# Reviewing a minibinder against a WXG100 family protein

The starting design is an 85-residue minibinder modelled against a WXG100 family type VII secretion target from Bacteroidales.

Target sequence: MASDASVKNVDQLRQFGSNLRIAGDNLTTLFQRLSVQMHQVCEGWNDSKNQAFMADFEEKCRTITQLSEEMQQYSQYIARTCDILDQYRTAR

Starting design: GFKSPKEAVNFLKSILSEIGFGEEFYFESDEEYSDEEIYELLKGDNTDEDYEKIAEALGIPLFIAKAAVTIFQIYYFALEYKENQ

A model of the two together, with the target as the first chain:
């Protein structure tokens, strides 16, 4: 079932998976920086009024962490899929 | 908040660039959504349908849209909180 279009699709899919891994890594780095900055900003504000705001921020941080993990997992799945398709292309 | 819907959408795009998903990775978009429409989606309760609309409007994968919108909302709500002090 392999064709020239099939070969281009595997290369394009592999590139997309690589970009997704990079995006996941960048998201983790950005999140770490944002967390430090937010704690610094809120430390200067009174504790009594910050609780609801910080709870929402922490929930959003958990969402970002989950998405970064999903990007990494999907990138790995894509890489494995591309390796299988490449084995088909070179099989005898 | 933001001075204009265009400014808000540009900030969202800057978040996408920082993640590593700059405009060179966007799929072809027919631009059916105005900046005003995108900004209202960014400010609202985010359902899966809202994320899908944003992803379609920019031509980006859904995970990427969710990540960028979540980051956008962290900044947006911090700004709104500060303005209401």
């Amino acid at each position: 079932m392999a064709s020239d279009a099939s070969v281009k699709n595997v290369d394009q899919l592999r590139q997309f998976g690589s970009n997704l891994r990079i995006a996941g890594d960048n998201l983790t780095t950005l999140f770490q920086r944002l967390s430090v900055q937010m704690h610094q900003v809120c430390e200067g504000w009174n504790d009594s009024k910050n609780q609801a705001f910080m709870a929402d921020f922490e929930e959003k941080c958990r969402t970002i962490t989950q998405l970064s993990e999903e990007m990494q997992q999907y990138s790995q799945y894509i890489a494995r899929t591309c390796d299988i398709l490449d084995q088909y292309r070179t099989a005898r | 908040g933001f001075k204009s819907p265009k400014e808000a959408v540009n900030f969202l795009k800057s978040i996408l660039s920082e993640i590593g998903f700059g405009e060179e990775f966007y799929f072809e978009s027919d631009e059916e959504y105005s900046d005003e429409e995108i900004y209202e989606l960014l400010k609202g309760d985010n359902t899966d349908e809202d994320y899908e609309k944003i992803a379609e409007a920019l031509g980006i994968p859904l995970f990427i849209a969710k990540a960028a919108v979540t980051i956008f909302q962290i900044y947006y709500f911090a700004l709104e909180y500060k303005e209401n002090q």

The binder lays its fourth helix along a helical, largely hydrophobic face of the target, running from target M71 and Y74 past L27 and L34 to F53 and W45. E18 and I19 of the binder's first helix sit by target A23, N26, L27 and L30, while its loop residues F25 and P61 reach target N19 and F16, respectively.

Every structure and change in binding described here comes from computation, not experiment. Each mutant is compared with the template, the best design up to that point.

## 1. F77M and A78L

In the binder's fourth helix, F77 rests against target K60, and A78 against target F53. Together the substitutions are computed to be favorable, and this mutant becomes the template. M77 spans target F53, D56, F57 and K60, L78 reaches target M38 and V41, and binder Y81 gains target V41. A flexible methionine and a larger aliphatic group probably fill this end better, though their separate contributions are unresolved.

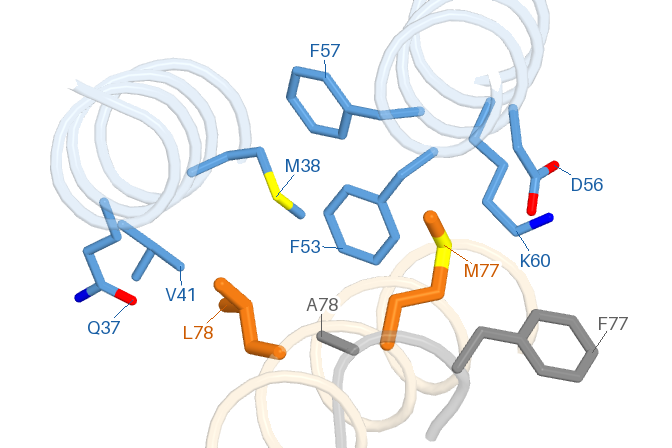
F77M and A78L near target M38, V41, F53, D56, F57 and K60, with old side chains gray, new ones orange and target residues blue. Here and below, any dashes link polar atoms that lie close in one sampled model; a bond that most other predictions lack is treated as absent in the text.

## 2. A67G

Binder A67, in the same helix, touches target L27. The mutant ranks about level, so alanine stays. Glycine only grazes target L27, I64 and L67, while neighboring contacts shift in both directions. The methyl group seems to contribute little.

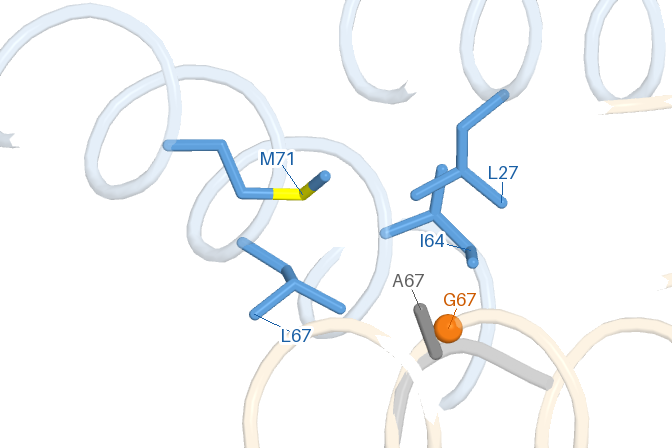
A67G beside target L27, I64, L67 and M71.

## 3. M77V

Binder M77 lies across target F53, D56, F57 and K60. Valine is expected to hurt and is dropped. It keeps only F53, and binder Q73 also loses target K60. A short, branched side chain apparently cannot cover the same surface.

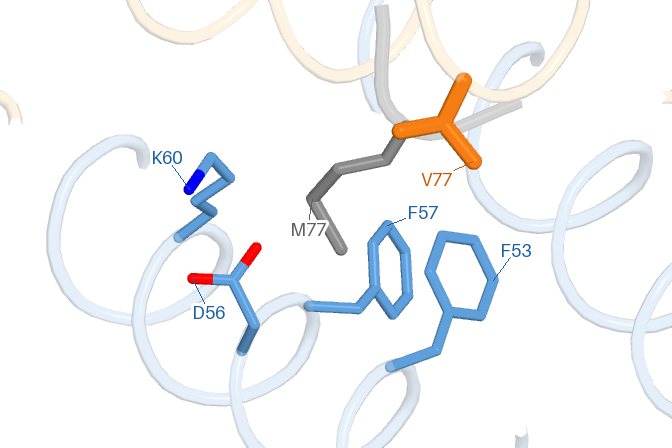
M77V with target F53, D56, F57 and K60.

## 4. A67I and M77E

Binder A67 meets target L27, and binder M77 covers the patch around target F57. This mutant ranks far worse, and the template stands. No reliable bound arrangement emerges, so contacts cannot explain the result. Crowding at binder position 67 and charge at 77 are both plausible causes.

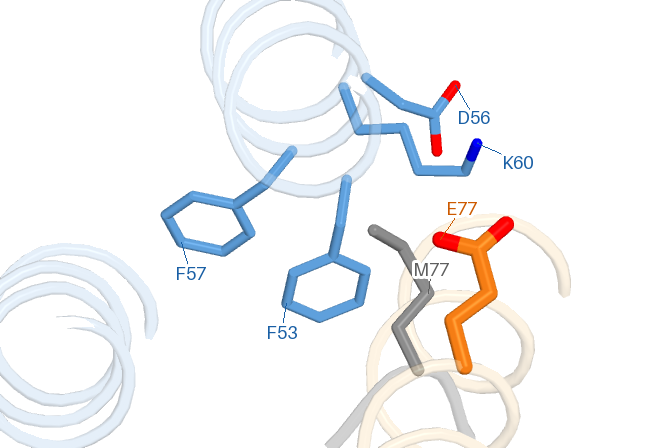
M77E, one of the two substitutions, with target F53, D56, F57 and K60.

## 5. Y81I

Late in the fourth helix, binder Y81 sits against target V41, W45 and F53. Isoleucine is computed to be about neutral and is not adopted. It touches the same residues, suggesting that hydrophobic bulk suffices without a ring.

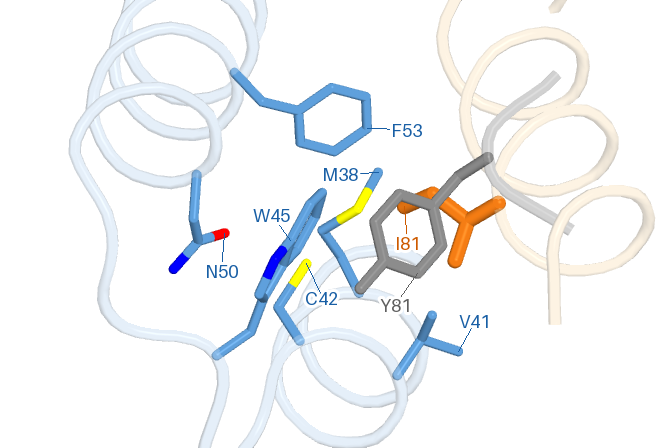
Y81I among target V41, W45 and F53.

## 6. Y75R

Binder Y75, also in the fourth helix, leans on target L34. Arginine is expected to help and joins the template.

R75 merely brushes target L30 and L34, and the gains lie in the binder's loop: F21 meets target L20, F25 reaches target Q15, and the G22 backbone hydrogen-bonds to target N19. Binder E18 loses its salt bridge to target R33, and binder P61 leaves target F16. Removing the ring may let the binder settle differently, but arginine's own contacts do not explain the gain.

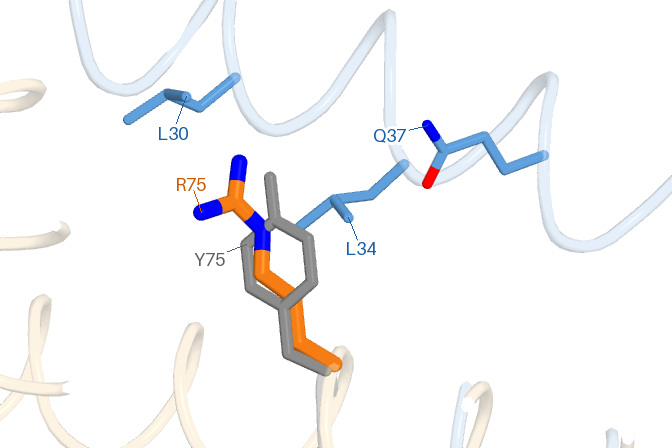
Y75R near target L30, L34 and Q37.

## 7. Y81F

Binder Y81 still contacts target V41, W45 and F53. Removing its hydroxyl leaves the ranking essentially unchanged, and tyrosine remains. Phenylalanine keeps those partners and adds target C42, so the hydroxyl looks dispensable.

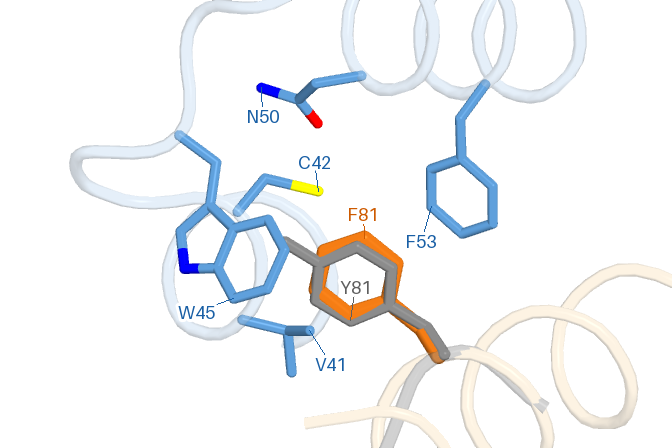
Y81F with target V41, C42, W45 and F53.

## 8. F25Q

In the binder's loop, F25 covers target Q15, F16 and N19. The substitution is computed to be unfavorable and is discarded. Glutamine hydrogen-bonds to target N19, but binder F21 loses target F16 and L20, and the binder G22 backbone bond disappears. The ring probably seats the whole loop, and neither the new bond nor the returning salt bridge to target R33 compensates.

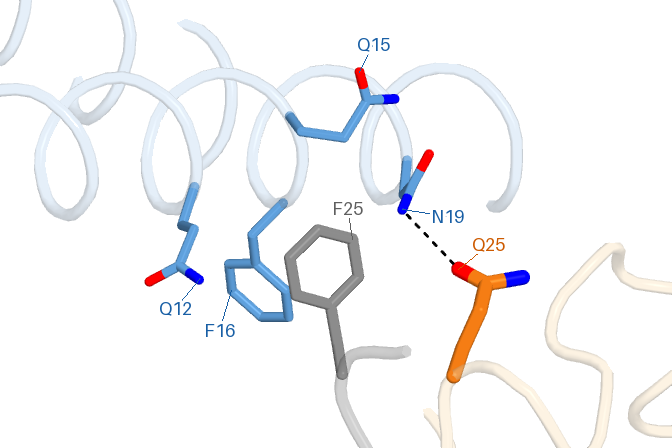
F25Q beside target Q15, F16 and N19.

## 9. L78S

Binder L78 now nestles against target Q37, M38 and V41. With serine the design ranks far worse, so leucine is retained. S78 hardly reaches target M38 and V41, and the distant binder loop loses contacts with target N19 and L20. A small polar group likely leaves this greasy patch underfilled.

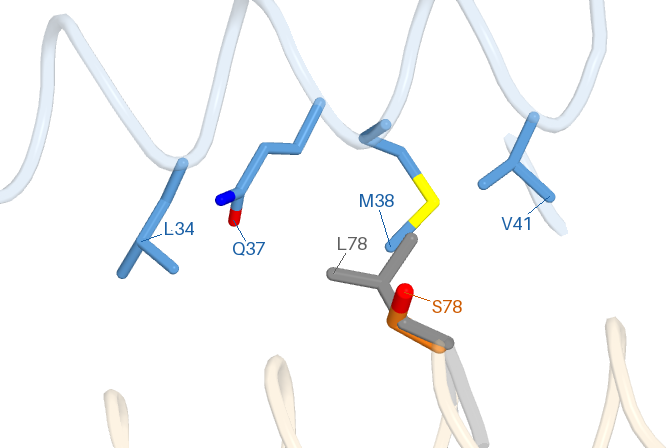
L78S near target Q37, M38 and V41.

## 10. F25T and L78Y

Binder F25 contacts target Q15, F16 and N19, while binder L78 contacts target Q37, M38 and V41. The pair is expected to hurt and is not kept. Y78 preserves leucine's partners, whereas T25 has no consistent contact and the loop loosens. The resemblance to F25Q points toward the lost ring, although tyrosine may also carry a cost.

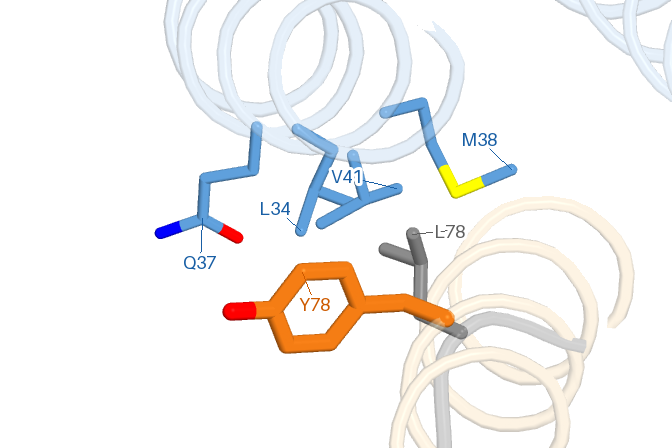
L78Y, one of the two substitutions, with target Q37, M38 and V41.

## 11. F63Y

Early in the fourth helix, binder F63 touches target L20, M71 and Y74. Tyrosine ranks much the same, leaving the template as it is. It retains target L20 and M71 but loses Y74, a contact that appears to matter little.

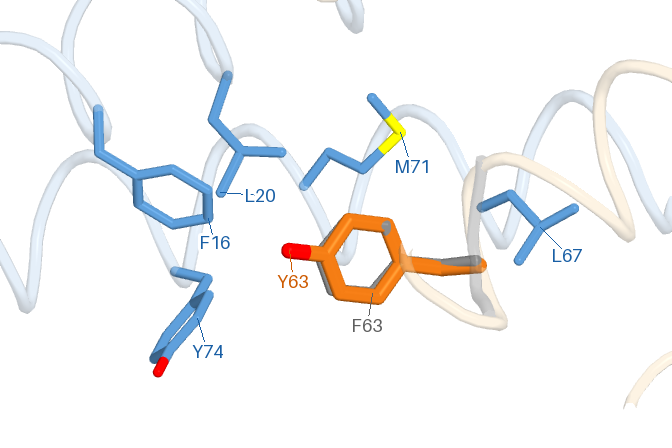
F63Y among target L20, M71 and Y74.

## 12. I19Y

Binder I19, in the first helix, fits against target A23 and L27, with its backbone hydrogen-bonded to target N26. Tyrosine is computed to be strongly unfavorable and is set aside. It keeps the backbone bond and L27 but trades A23 for target L30. The binder's loop loses contacts with target F16, N19 and L20, so the bulky ring probably displaces it.

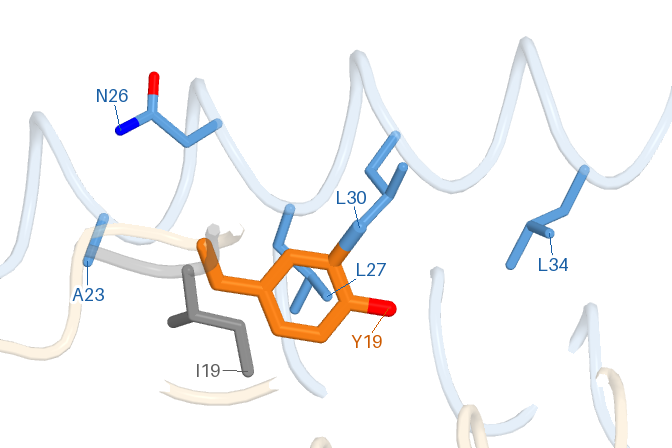
I19Y with target A23, N26, L27 and L30.

## 13. F63L

The ring of binder F63 lies against target L20, M71 and Y74. This mutant ranks better and becomes the template. Leucine touches target E70 and M71, binder P61 regains target F16, and binder L78 gives up target Q37. Since both aromatic residues ranked alike, a smaller aliphatic side chain may simply fit this end more comfortably.

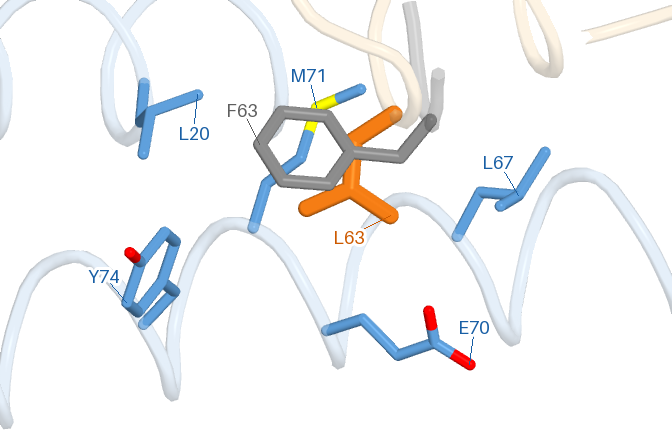
F63L near target L20, E70, M71 and Y74.

## 14. F21M

Binder loop residue F21 sits against target F16, N19 and L20. Methionine is expected to hurt badly, so phenylalanine stays. M21 finds no lasting contact, the binder G22 backbone bond breaks, and binder F25 loses target Q15. Hydrophobicity alone seems insufficient, and the flat, rigid ring likely anchors the loop.

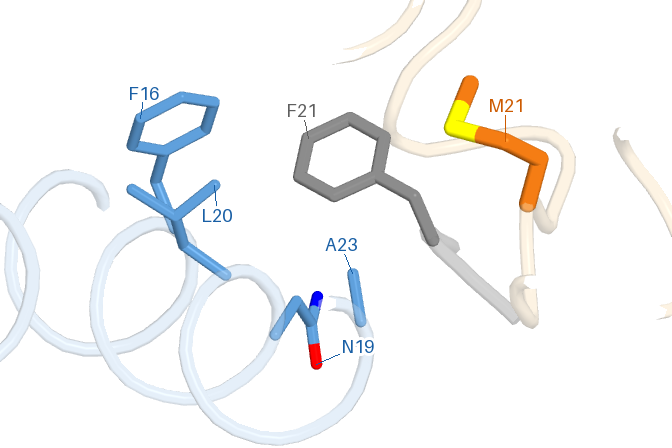
F21M beside target F16, N19 and L20.

## 15. M77E

Binder M77 stretches over target F53, D56, F57 and K60. Glutamate ranks worse and is not carried forward. It forms a salt bridge with K60 and keeps F53, but loses F57 and brings negative charge near D56. Repulsion and lost packing probably outweigh the ion pair. The steeper drop in mutant 4 suggests that A67I added harm, although that template differed.

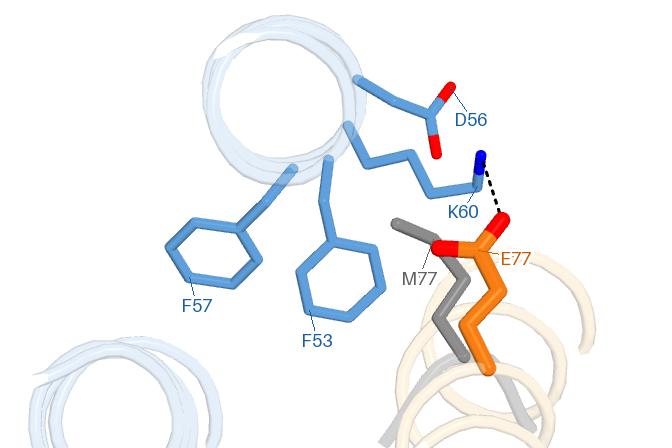
M77E with target F53, D56, F57 and K60.

## 16. F11I

Binder F11, in the first helix, makes no persistent contact with the target. Isoleucine is computed to make little difference and is not adopted. It also stays off the interface, which fits the outcome. Elsewhere, binder E18 regains its salt bridge to target R33 and binder I19 loses target L27.

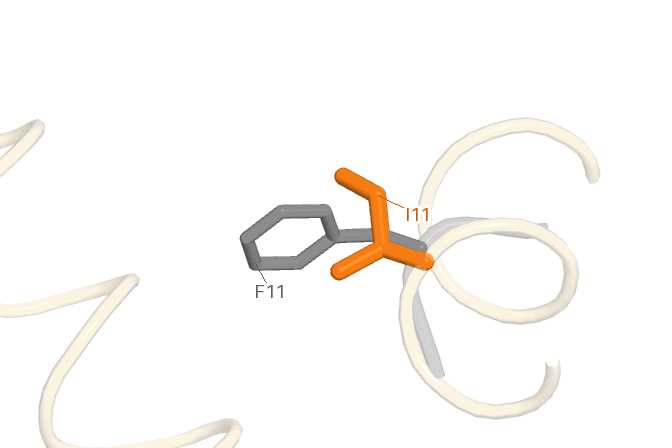
F11I, with no target residue close enough to be drawn.

## 17. Y81F

In this template, binder Y81 touches target V41, W45 and F53 and also hydrogen-bonds to W45. Phenylalanine again ranks about even, and tyrosine is kept. F81 loses W45 and picks up target C42, so the hydrogen bond appears modest in value or easily offset.

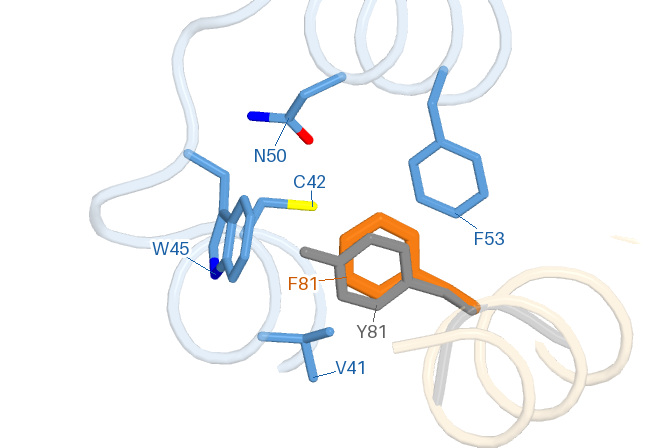
Y81F among target V41, C42, W45 and F53.

## 18. I19L and K66M

Binder I19 contacts target A23 and L27 and bonds through its backbone to target N26, while K66 in the binder's fourth helix touches target L67. The combination is computed to be unfavorable, and the template is unchanged. M66 keeps target L67. L19 keeps the bond and target L27 but shifts from A23 toward N26, and the binder's loop again loses contacts. The parallel with I19Y suggests sensitivity to shape at position 19, though neither substitution is isolated.

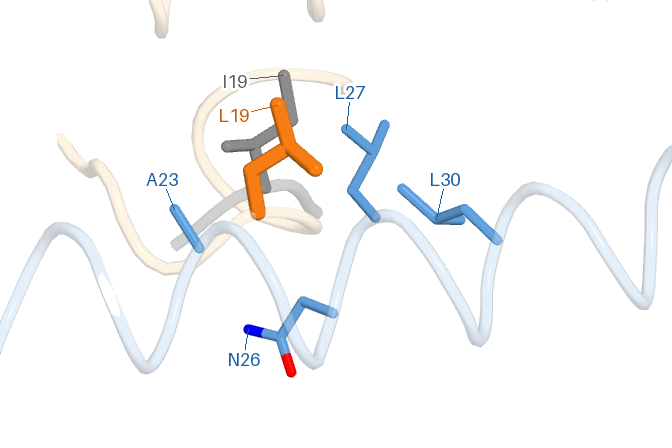
I19L, one of the two substitutions, with target A23, N26, L27 and L30.

## The final design

The best design overall is mutant 13, which carries F63L, Y75R, F77M and A78L. It ranks far better than the start, with a confidently predicted interface.

Final sequence: GFKSPKEAVNFLKSILSEIGFGEEFYFESDEEYSDEEIYELLKGDNTDEDYEKIAEALGIPLLIAKAAVTIFQIRYMLLEYKENQ

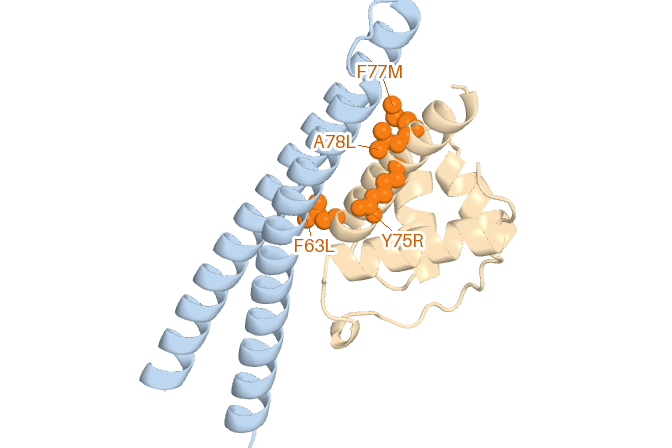
The final complex, with the target pale blue, the binder pale orange and side chains that differ from the start as orange spheres.

## What the target wants

The predictions favor hydrophobic side chains of well-matched shape along the binder's fourth helix. Binder position 77 suits a long, uncharged methionine across target F53, D56, F57 and K60, and 78 suits leucine against target M38. Position 81 accepts tyrosine, phenylalanine or isoleucine near target V41 and F53. Leucine ranks above the aromatics tried at 63, arginine ranks above tyrosine at 75, and 67 is safest kept small. Binder T70, I71 and I74 supply the central packing around target L27, L34, K60 and I64, but remain untested.

The predictions also favor a firmly seated binder loop. That means phenylalanines at 21 and 25 against target F16 and N19, the G22 backbone bonded to target N19, and isoleucine at 19 against target A23 and L27.

The changes to avoid are replacing the loop's rings, putting a bulky aromatic at binder 19, shortening 77 or making it acidic, and placing a small polar residue at 78. In these models, a new hydrogen bond or salt bridge does not appear to repay the loss of that packing.